# Reshaping an antibody interface on the GpW protein

The antibody fragment in this study covered a mixed surface on the GpW protein from Pseudomonadota. Helices supplied a patch of small side chains and a hydrophobic stretch bordered by arginines, while nearby loop and strand residues offered a leucine, glutamines and accessible backbone.

Target sequence: MAFTAEQLATLESAAASGTLRVQFGDKVVQYQTLPDLLAAIRLARSDVLDDNTRCITRRRYAIYDRS

Starting heavy-chain and light-chain variable domains: VH: QVQLVQSGAEVKKPGSSVKVSCRASGGTFDDHRYSWVRQAPGQGLEWMGGIVPALDLTHYAQKFQGRVTITADASTSTAYMELSSLRSEDTAVYYCARAEYYRDPEYGYYTLYFDYWGQGTLVTVSS VL: AIRMTQSPSSVSASVGDRVTITCRASQSIGYNLAWYQQKPGKAPKLLIYSASSLASGVPSRFSGSGSGTDFTLTISSLQPEDFATYYCQQKDSSGITFGPGTKVDIK

Folding the sequences together gives this model.
Amino acid sequence: MAFTAEQLATLESAAASGTLRVQFGDKVVQYQTLPDLLAAIRLARSDVLDDNTRCITRRRYAIYDRS
Amino acid sequence: QVQLVQSGAEVKKPGSSVKVSCRASGGTFDDHRYSWVRQAPGQGLEWMGGIVPALDLTHYAQKFQGRVTITADASTSTAYMELSSLRSEDTAVYYCARAEYYRDPEYGYYTLYFDYWGQGTLVTVSS
Amino acid sequence: AIRMTQSPSSVSASVGDRVTITCRASQSIGYNLAWYQQKPGKAPKLLIYSASSLASGVPSRFSGSGSGTDFTLTISSLQPEDFATYYCQQKDSSGITFGPGTKVDIK
């Protein structure tokens, strides 16, 4: 299952506050490094953007545009 | 070797704003967290906030919420701190610092500490 | 937010003395405690992270101990270059807090 908007917000809050431990309800994910957490956030942002695009708009916003 | 080089000293009037820069070199910029810590004359260290430049994610100390803005420019590897509505008690040396993380392999705790510091920027607020 | 205290606020000591500095957190912070040395006009320098881990290049006469709320920095045999102010630092969900500092002066 792709990341949800709520899961994205949780990941971003963890990175902003300077932790690598992320709690999703009763599950905990422990990232080894900050780059690993940032990679997960990039994927989650892409998942949330893709859901919004499928629903209403045809604009694209994808991770590969940052290369 | 990582270096953090800050902008020069500033003299400001009460009510104005100051923007201090911190250029990082000797490593990747985007993949780290940068913080701002100030020290009034003869006083201790006070954390103001931090940023993760890669995703523009910020966290501010409650005391400074609403007065401090922390930004970053990845193209110049530079972090910025802007403090508004300056008062005489904002006279301090302002440091930028890069955060590092330690994950305890046995217990899984994370700790955060500052291993690289800028040289400091004196901001003097006087009428 | 978690409050940090340090004791003593200052100490006068001679070269060769054993110096012990304590840091206390108002709530448990586990091992999330670092120690810094700061000399006048200079940025702080990391000494200890994760309560007891010695940072790279820091002499072995420095040691850290403790967990939870009570932490100790020890200098086993004070050297002339160790006269400085020492700060502890914690991190929690609200941010980062430094202790008020302990100044180590020449007796």

Every structure and binding outcome here was predicted by computation, and none was measured. Residues are numbered sequentially along each chain, not by an antibody convention. Each variant was made from the best design so far, called the incumbent, and compared with it.

## Variant 1: Heavy-chain position 31

The first swap changed heavy-chain aspartate 31, which rested against target Pro35, to isoleucine. It was predicted to impair binding severely. No reliable bound structure emerged, so the cause was unclear, though the site may have needed a polar side chain despite the neighbouring proline ring.

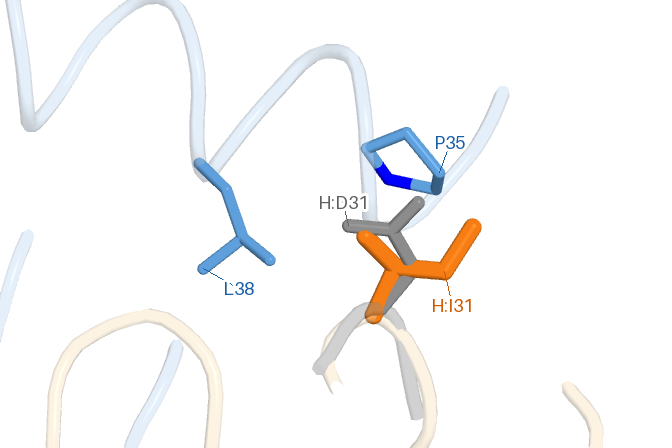
Heavy-chain aspartate 31 (gray) to isoleucine (orange) is shown beside target Pro35 and Leu38 (blue). Here and below, any dashes link polar atoms that lie close in one sampled model; only those that persist from model to model count as bonds in the text.

## Variant 2: Heavy-chain positions 33 and 101

This variant changed heavy-chain arginine 33 to threonine and tyrosine 101 to glycine. The arginine had hydrogen-bonded to the backbone of target Ala15 and Ala16 and touched Gly18, while the tyrosine covered target Gly18, Leu20 and Leu34. Together the swaps were predicted to impair binding. The antibody could not be placed with confidence. Losing the ring's broad surface was a plausible cost, but neither swap was tested alone.

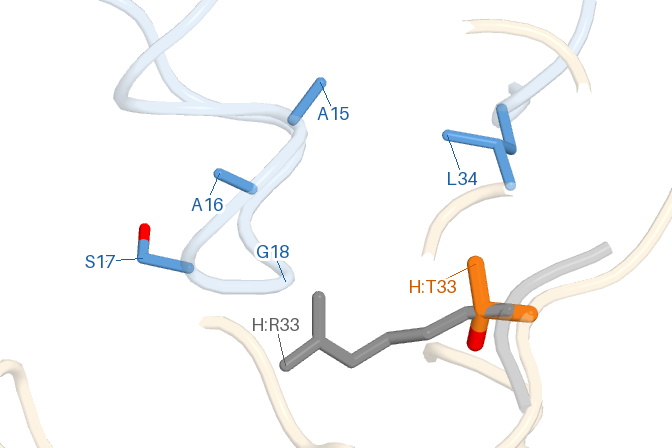
Heavy-chain arginine 33 to threonine is overlaid on the earlier pose, near target Ala15, Ala16 and Gly18.

## Variant 3: Heavy-chain position 57 and light-chain position 91

Heavy-chain leucine 57 to aspartate was paired with light-chain lysine 91 to serine. The leucine had lain against target Glu12 and Ala16, and the lysine had hydrogen-bonded to the backbone of target Ser17 and touched Gly18. Predicted binding was greatly impaired, and the complex was uncertain. The aspartate may have repelled target Glu12, and serine was probably too short to replace the lysine.

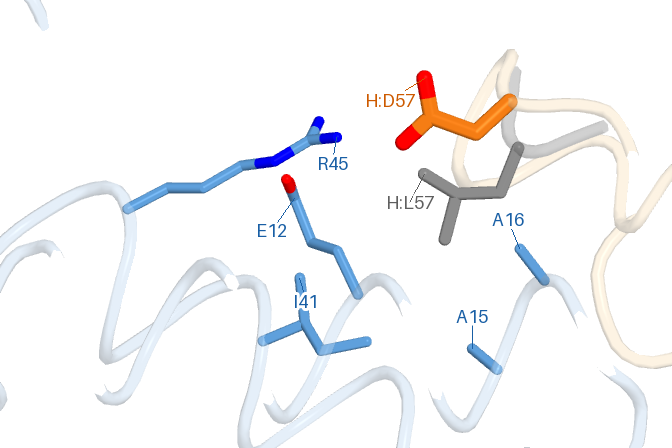
Heavy-chain leucine 57 to aspartate is overlaid on the earlier pose, near target Glu12 and Ala16.

## Variant 4: Heavy-chain position 57

The contact with target Glu12 and Ala16 was next altered by a single swap, heavy-chain leucine 57 to phenylalanine. This too was predicted to impair binding sharply, and it yielded no dependable structure. Hydrophobicity alone seemed insufficient, perhaps because a rigid ring could not fit where leucine did.

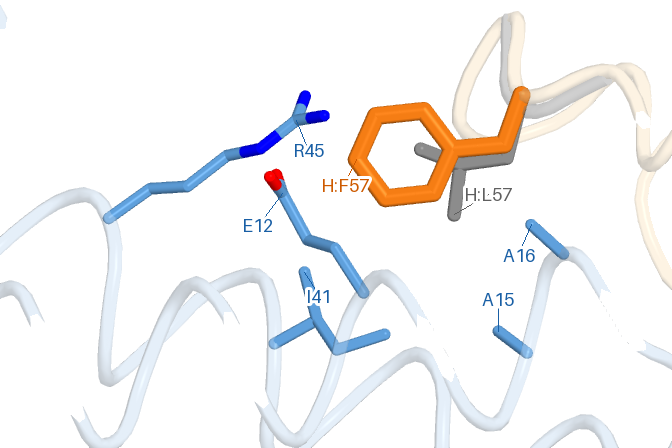
Heavy-chain leucine 57 to phenylalanine is overlaid on the earlier pose, near target Glu12, Ala16 and Ile41.

## Variant 5: Heavy-chain positions 33 and 55

Heavy-chain arginine 33 to tyrosine came with leucine 55 to alanine. The arginine had bonded to the backbone of target Ala15 and Ala16. The leucine had contacted target Leu38, Ile41, Arg42 and Arg45, and its own backbone hydrogen-bonded to the last of these. The pair was predicted to improve binding, and this variant became the incumbent.

Heavy-chain Tyr33 bonded to the backbone of target Ala16. Heavy-chain Ala55 kept only its backbone bond, while its neighbour Ala54 settled against target Leu38. A neutral ring may have suited the small, uncharged target residues better than arginine, although the two effects could not be separated.

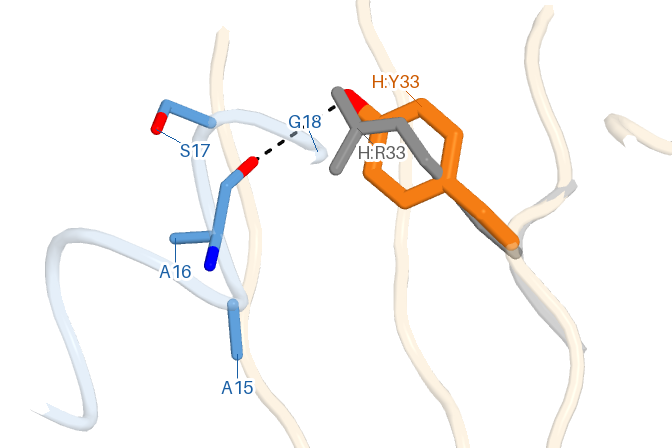
Heavy-chain arginine 33 to tyrosine is shown with target Ala15, Ala16, Ser17 and Gly18.

## Variant 6: Heavy-chain positions 33 and 103

The swaps were heavy-chain tyrosine 33 to alanine and arginine 103 to threonine. The tyrosine had bonded to the backbone of target Ala16, whereas the arginine only grazed target Gln30 and Gln32. Predicted binding was essentially unchanged, so the incumbent stayed.

The alanine brushed target Leu34, and the threonine met target Gln30. Heavy-chain Tyr110 traded contacts with target Leu20, Gln30 and Tyr31 for one with Thr19. Gains and losses may have balanced, and heavy-chain Tyr33 appeared dispensable in this combination.

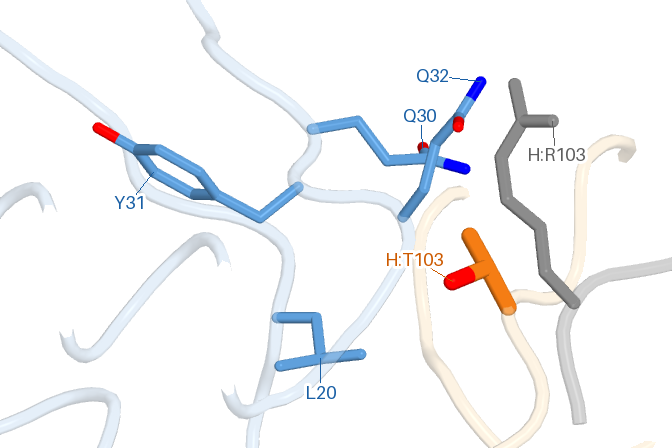
Heavy-chain arginine 103 to threonine is shown near target Gln30 and Gln32.

## Variant 7: Heavy-chain positions 31 and 33

Heavy-chain aspartate 31 to leucine and tyrosine 33 to glutamine replaced the residues that contacted target Pro35 and Ala16, respectively. The combination was predicted to impair binding greatly, and no trustworthy arrangement was found. As in variant 1, a hydrophobic replacement for aspartate was suspect, though the glutamine could have contributed.

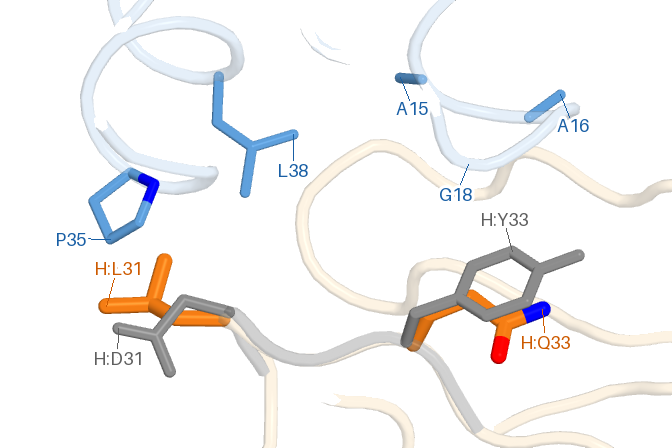
Heavy-chain aspartate 31 to leucine and tyrosine 33 to glutamine are shown with target Ala16, Gly18 and Pro35.

## Variant 8: Heavy-chain position 55

One swap changed heavy-chain alanine 55 to phenylalanine. The alanine had engaged target Arg45 only through its own backbone. The swap was predicted to improve binding and was carried forward.

The backbone bond was gone, but the ring lay against target Leu38, Ile41, Arg42 and Arg45, and heavy-chain Val52 gained contact with target Leu34. Arginine has a hydrocarbon stem beneath its charged tip, so this helical face probably offered a broad nonpolar bed that alanine had left uncovered.

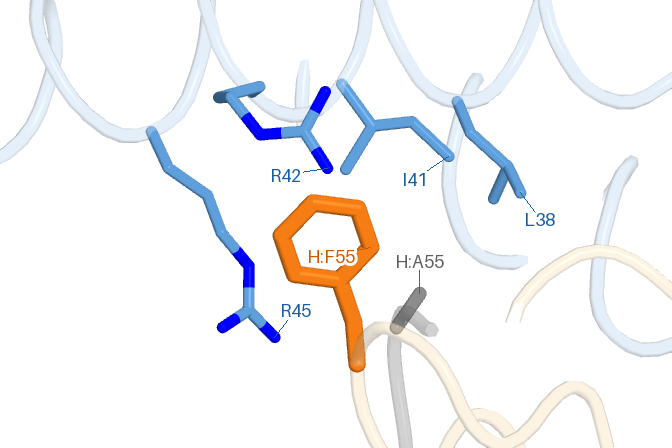
Heavy-chain alanine 55 to phenylalanine is shown with target Leu38, Ile41, Arg42 and Arg45.

## Variant 9: Heavy-chain position 30

Heavy-chain aspartate 30, in faint contact with target Leu38, was changed to tyrosine. Binding was predicted to be impaired. The ring merely skimmed target Leu38 and Arg42, contacts that did not explain the decline. Removing a negative charge near the target's arginines may have mattered.

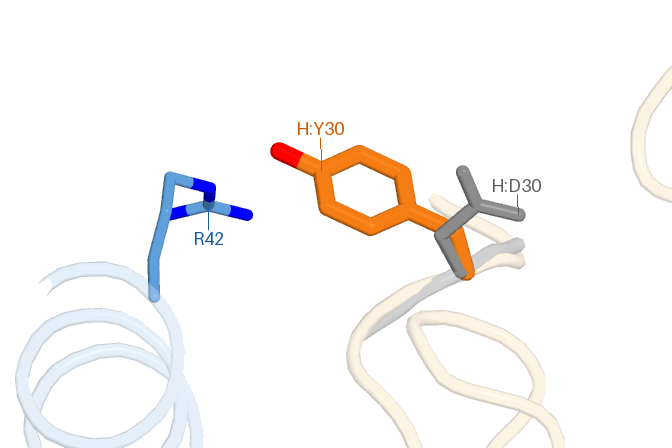
Heavy-chain aspartate 30 to tyrosine is shown near target Arg42.

## Variant 10: Heavy-chain positions 31 and 101

This variant combined heavy-chain aspartate 31 to asparagine with tyrosine 101 to phenylalanine. The aspartate had touched target Pro35, and the tyrosine target Gly18, Leu20 and Leu34. Although conservative, the swaps were predicted to impair binding severely.

Phenylalanine kept the ring contacts, while asparagine shifted to target Leu38. Heavy-chain Val52 and Ala54 lost target Leu34 and Leu38, respectively, and light-chain Lys91 gained a hydrogen bond to target Thr19. Disturbed packing along the helix was a possible cause, but either the missing charge or the missing hydroxyl could have been responsible.

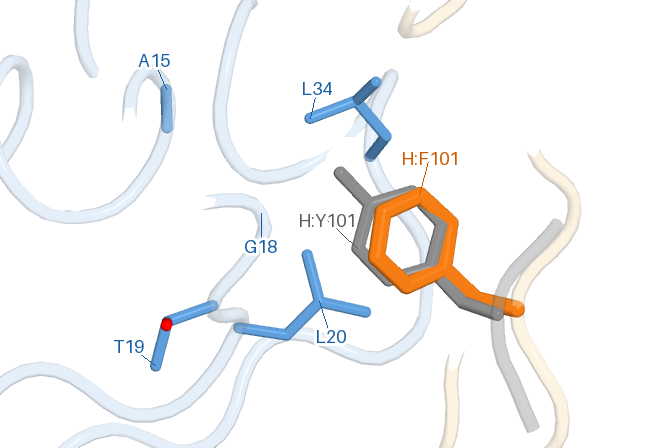
Heavy-chain tyrosine 101 to phenylalanine is shown with target Gly18, Leu20 and Leu34.

## Variant 11: Heavy-chain positions 101 and 108

Heavy-chain tyrosine 101 to tryptophan accompanied glycine 108 to asparagine. The tyrosine had covered target Gly18, Leu20 and Leu34, and the glycine had scarcely reached target Gln30. The pair left predicted binding about level and was not kept.

Tryptophan preserved the packing and hydrogen-bonded to the backbone of target Gly18, while asparagine made no lasting contact. Light-chain Lys91 exchanged packing against target Thr19 for a hydrogen bond. The site seemed to accept another aromatic side chain bearing a hydrogen-bond donor.

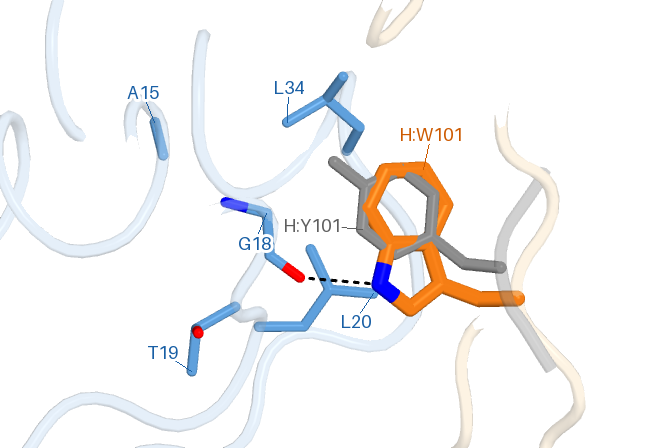
Heavy-chain tyrosine 101 to tryptophan is shown with target Gly18, Leu20 and Leu34.

## Variant 12: Heavy-chain position 59

Heavy-chain histidine 59, which lay over target Ala16 and Ser17, was changed to threonine. The swap was predicted to impair binding. Threonine hydrogen-bonded to the backbone of both residues, but the histidine's packing disappeared, as did that of light-chain Lys91 against target Thr19. The new bonds, which had to compete with water, apparently did not repay the lost surface.

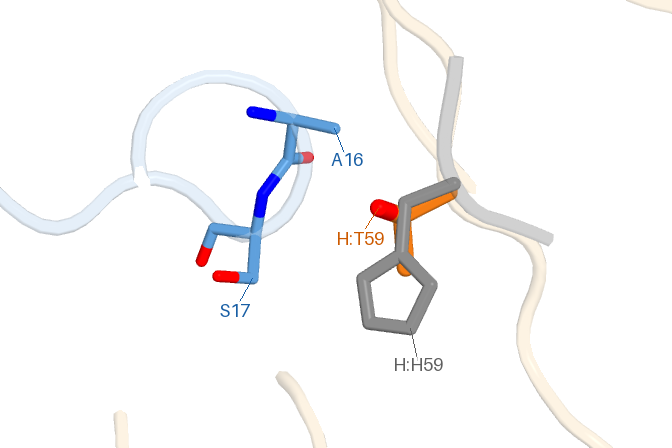
Heavy-chain histidine 59 to threonine is shown beside target Ala16 and Ser17.

## Variant 13: Heavy-chain positions 57 and 101

Heavy-chain leucine 57 to alanine altered the contact with target Glu12 and Ala16, and heavy-chain tyrosine 101 to asparagine altered that with target Gly18, Leu20 and Leu34. A large impairment of binding was predicted, with no reliable placement of the antibody. Shrinking both side chains probably removed too much packing.

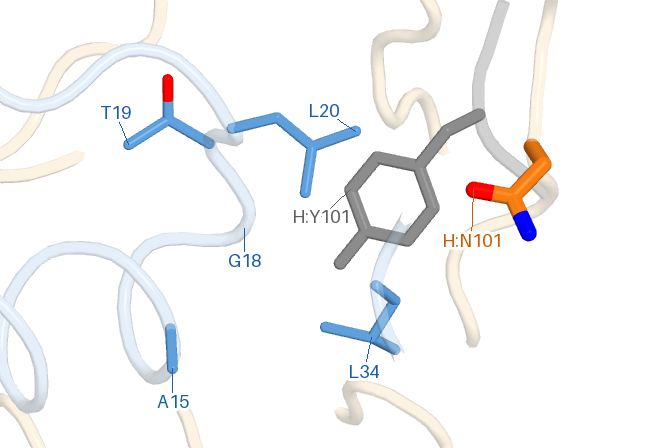
Heavy-chain tyrosine 101 to asparagine is shown near target Gly18, Leu20 and Leu34.

## Variant 14: Heavy-chain position 108

Heavy-chain glycine 108, just within reach of target Gln30, was changed to isoleucine. This was predicted to impair binding severely, and the structure was too uncertain to explain why. Since asparagine had been tolerated in variant 11, glycine itself seemed unnecessary. Isoleucine branches close to the backbone and may have distorted the third heavy-chain binding loop.

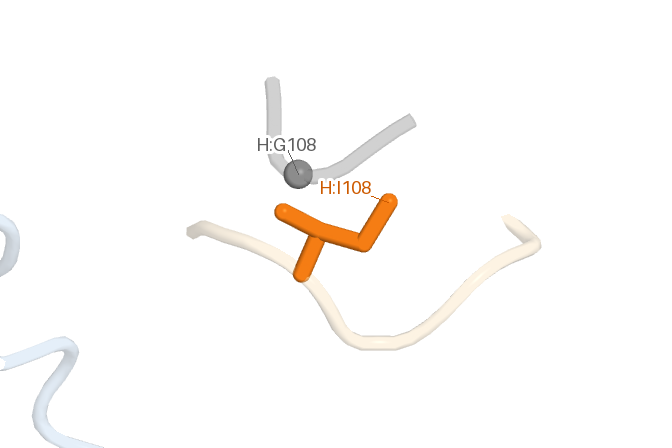
Heavy-chain glycine 108 to isoleucine is overlaid on the earlier pose, with no target residue near enough to draw.

## Variant 15: Heavy-chain position 101

Heavy-chain tyrosine 101 to valine replaced the ring over target Gly18, Leu20 and Leu34. On its own, this swap was predicted to impair binding greatly. Valine reached only target Leu20. Heavy-chain Tyr33 also lost its packing against target Gly18, as did light-chain Lys91 against target Thr19, suggesting that a large ring both covered the patch and supported nearby contacts.

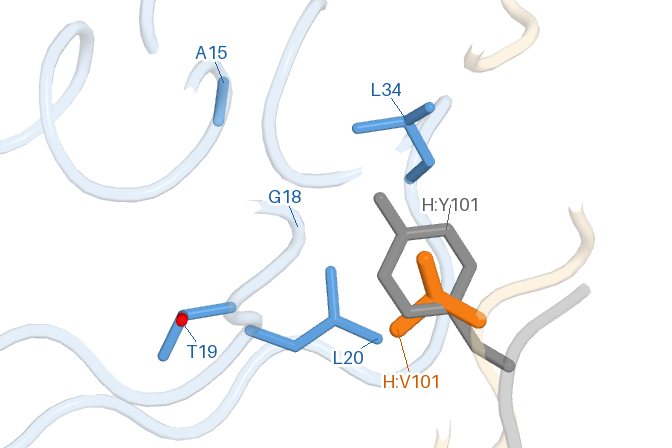
Heavy-chain tyrosine 101 to valine is shown with target Gly18, Thr19, Leu20 and Leu34.

## Variant 16: Heavy-chain positions 103 and 110

The swaps were heavy-chain arginine 103 to lysine and tyrosine 110 to leucine. In the incumbent, the arginine leaned on target Gln30 and Gln32, while the tyrosine touched target Thr19 and hydrogen-bonded to it and to the backbone of Leu20. Predicted binding improved, making this variant the incumbent.

The lysine had no persistent target contact, and the leucine nestled against target Leu20 and Gln32. Heavy-chain Tyr101 gained a hydrogen bond to the backbone of target Gly18, while light-chain Lys91 lost its packing against target Thr19. Nonpolar contact and a better-seated loop may have outweighed the lost bonds, but neither swap could be credited alone.

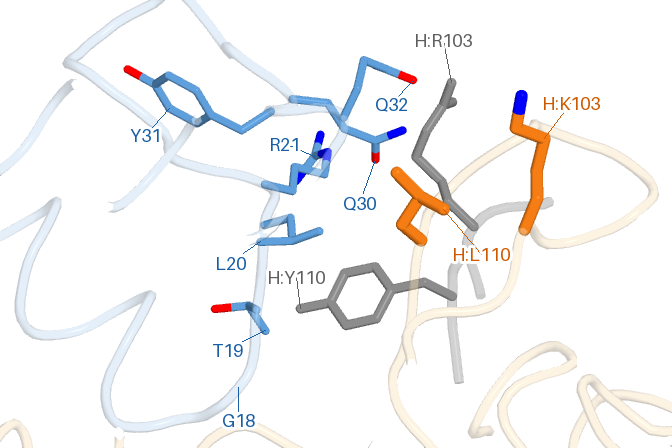
Heavy-chain tyrosine 110 to leucine and arginine 103 to lysine are shown with target Thr19, Leu20, Gln30 and Gln32.

## Variant 17: Heavy-chain positions 31 and 99

Heavy-chain aspartate 31 to glutamate was combined with alanine 99 to serine. The aspartate had rested on target Pro35, and the alanine had no consistent target contact. The pair was predicted to impair binding.

Glutamate touched target Pro35 and Leu38 and formed a salt bridge with Arg42, while serine remained unengaged. These richer contacts did not account for the outcome. Ordering a longer side chain, or accommodating the serine hydroxyl within the antibody, may have carried a cost.

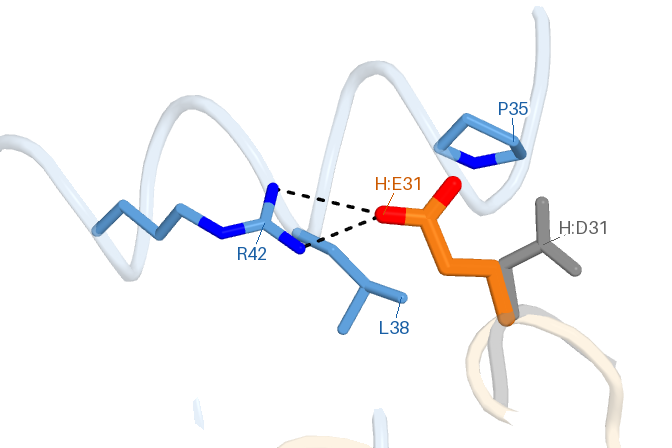
Heavy-chain aspartate 31 to glutamate is shown with target Pro35, Leu38 and Arg42.

## What the target favored

Variant 16 was the best design overall and was predicted to improve binding greatly over the start. It carried four heavy-chain swaps: arginine 33 to tyrosine, leucine 55 to phenylalanine (by way of alanine), arginine 103 to lysine and tyrosine 110 to leucine. Confidence in its modelled interface was moderate.

Final sequences: VH: QVQLVQSGAEVKKPGSSVKVSCRASGGTFDDHYYSWVRQAPGQGLEWMGGIVPAFDLTHYAQKFQGRVTITADASTSTAYMELSSLRSEDTAVYYCARAEYYKDPEYGYLTLYFDYWGQGTLVTVSS VL: AIRMTQSPSSVSASVGDRVTITCRASQSIGYNLAWYQQKPGKAPKLLIYSASSLASGVPSRFSGSGSGTDFTLTISSLQPEDFATYYCQQKDSSGITFGPGTKVDIK

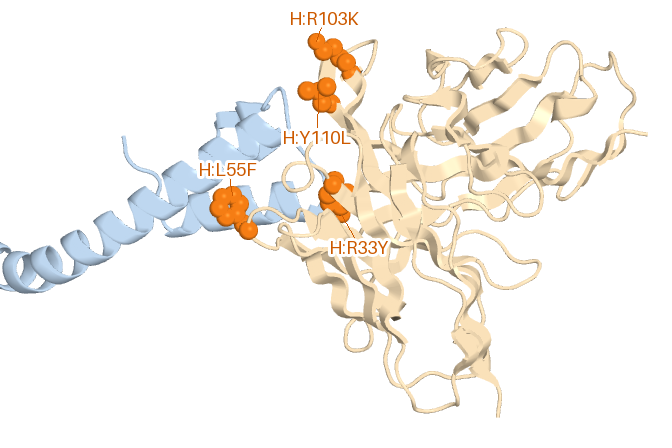
The final complex is shown with the target pale blue, the antibody pale orange and the side chains that differ from the start as orange spheres.

The predictions favored hydrophobic cover for the target helix running from Leu34 to Arg45, supplied by heavy-chain Val52, Ala54 and Phe55. Over target Gly18, Leu20 and Leu34, they favored a large ring with a hydrogen-bond donor at heavy-chain position 101, either tyrosine or possibly tryptophan. Heavy-chain Leu110, introduced together with Lys103, extended the cover to target Gln32.

Around target Ala16 to Gly18, the favored pattern was close packing by heavy-chain Tyr33, Leu57, His59 and Leu112, with heavy-chain Tyr33 and light-chain Lys91 bonding to the target backbone. At the rim, the predictions favored keeping heavy-chain Asp30 and Asp31.

On the heavy chain, they argued against hydrophobic residues at position 31, phenylalanine and probably aspartate at 57, threonine at 59, small side chains at 101 and isoleucine at 108. An added hydrogen bond or salt bridge was not, by itself, a dependable sign of stronger predicted binding.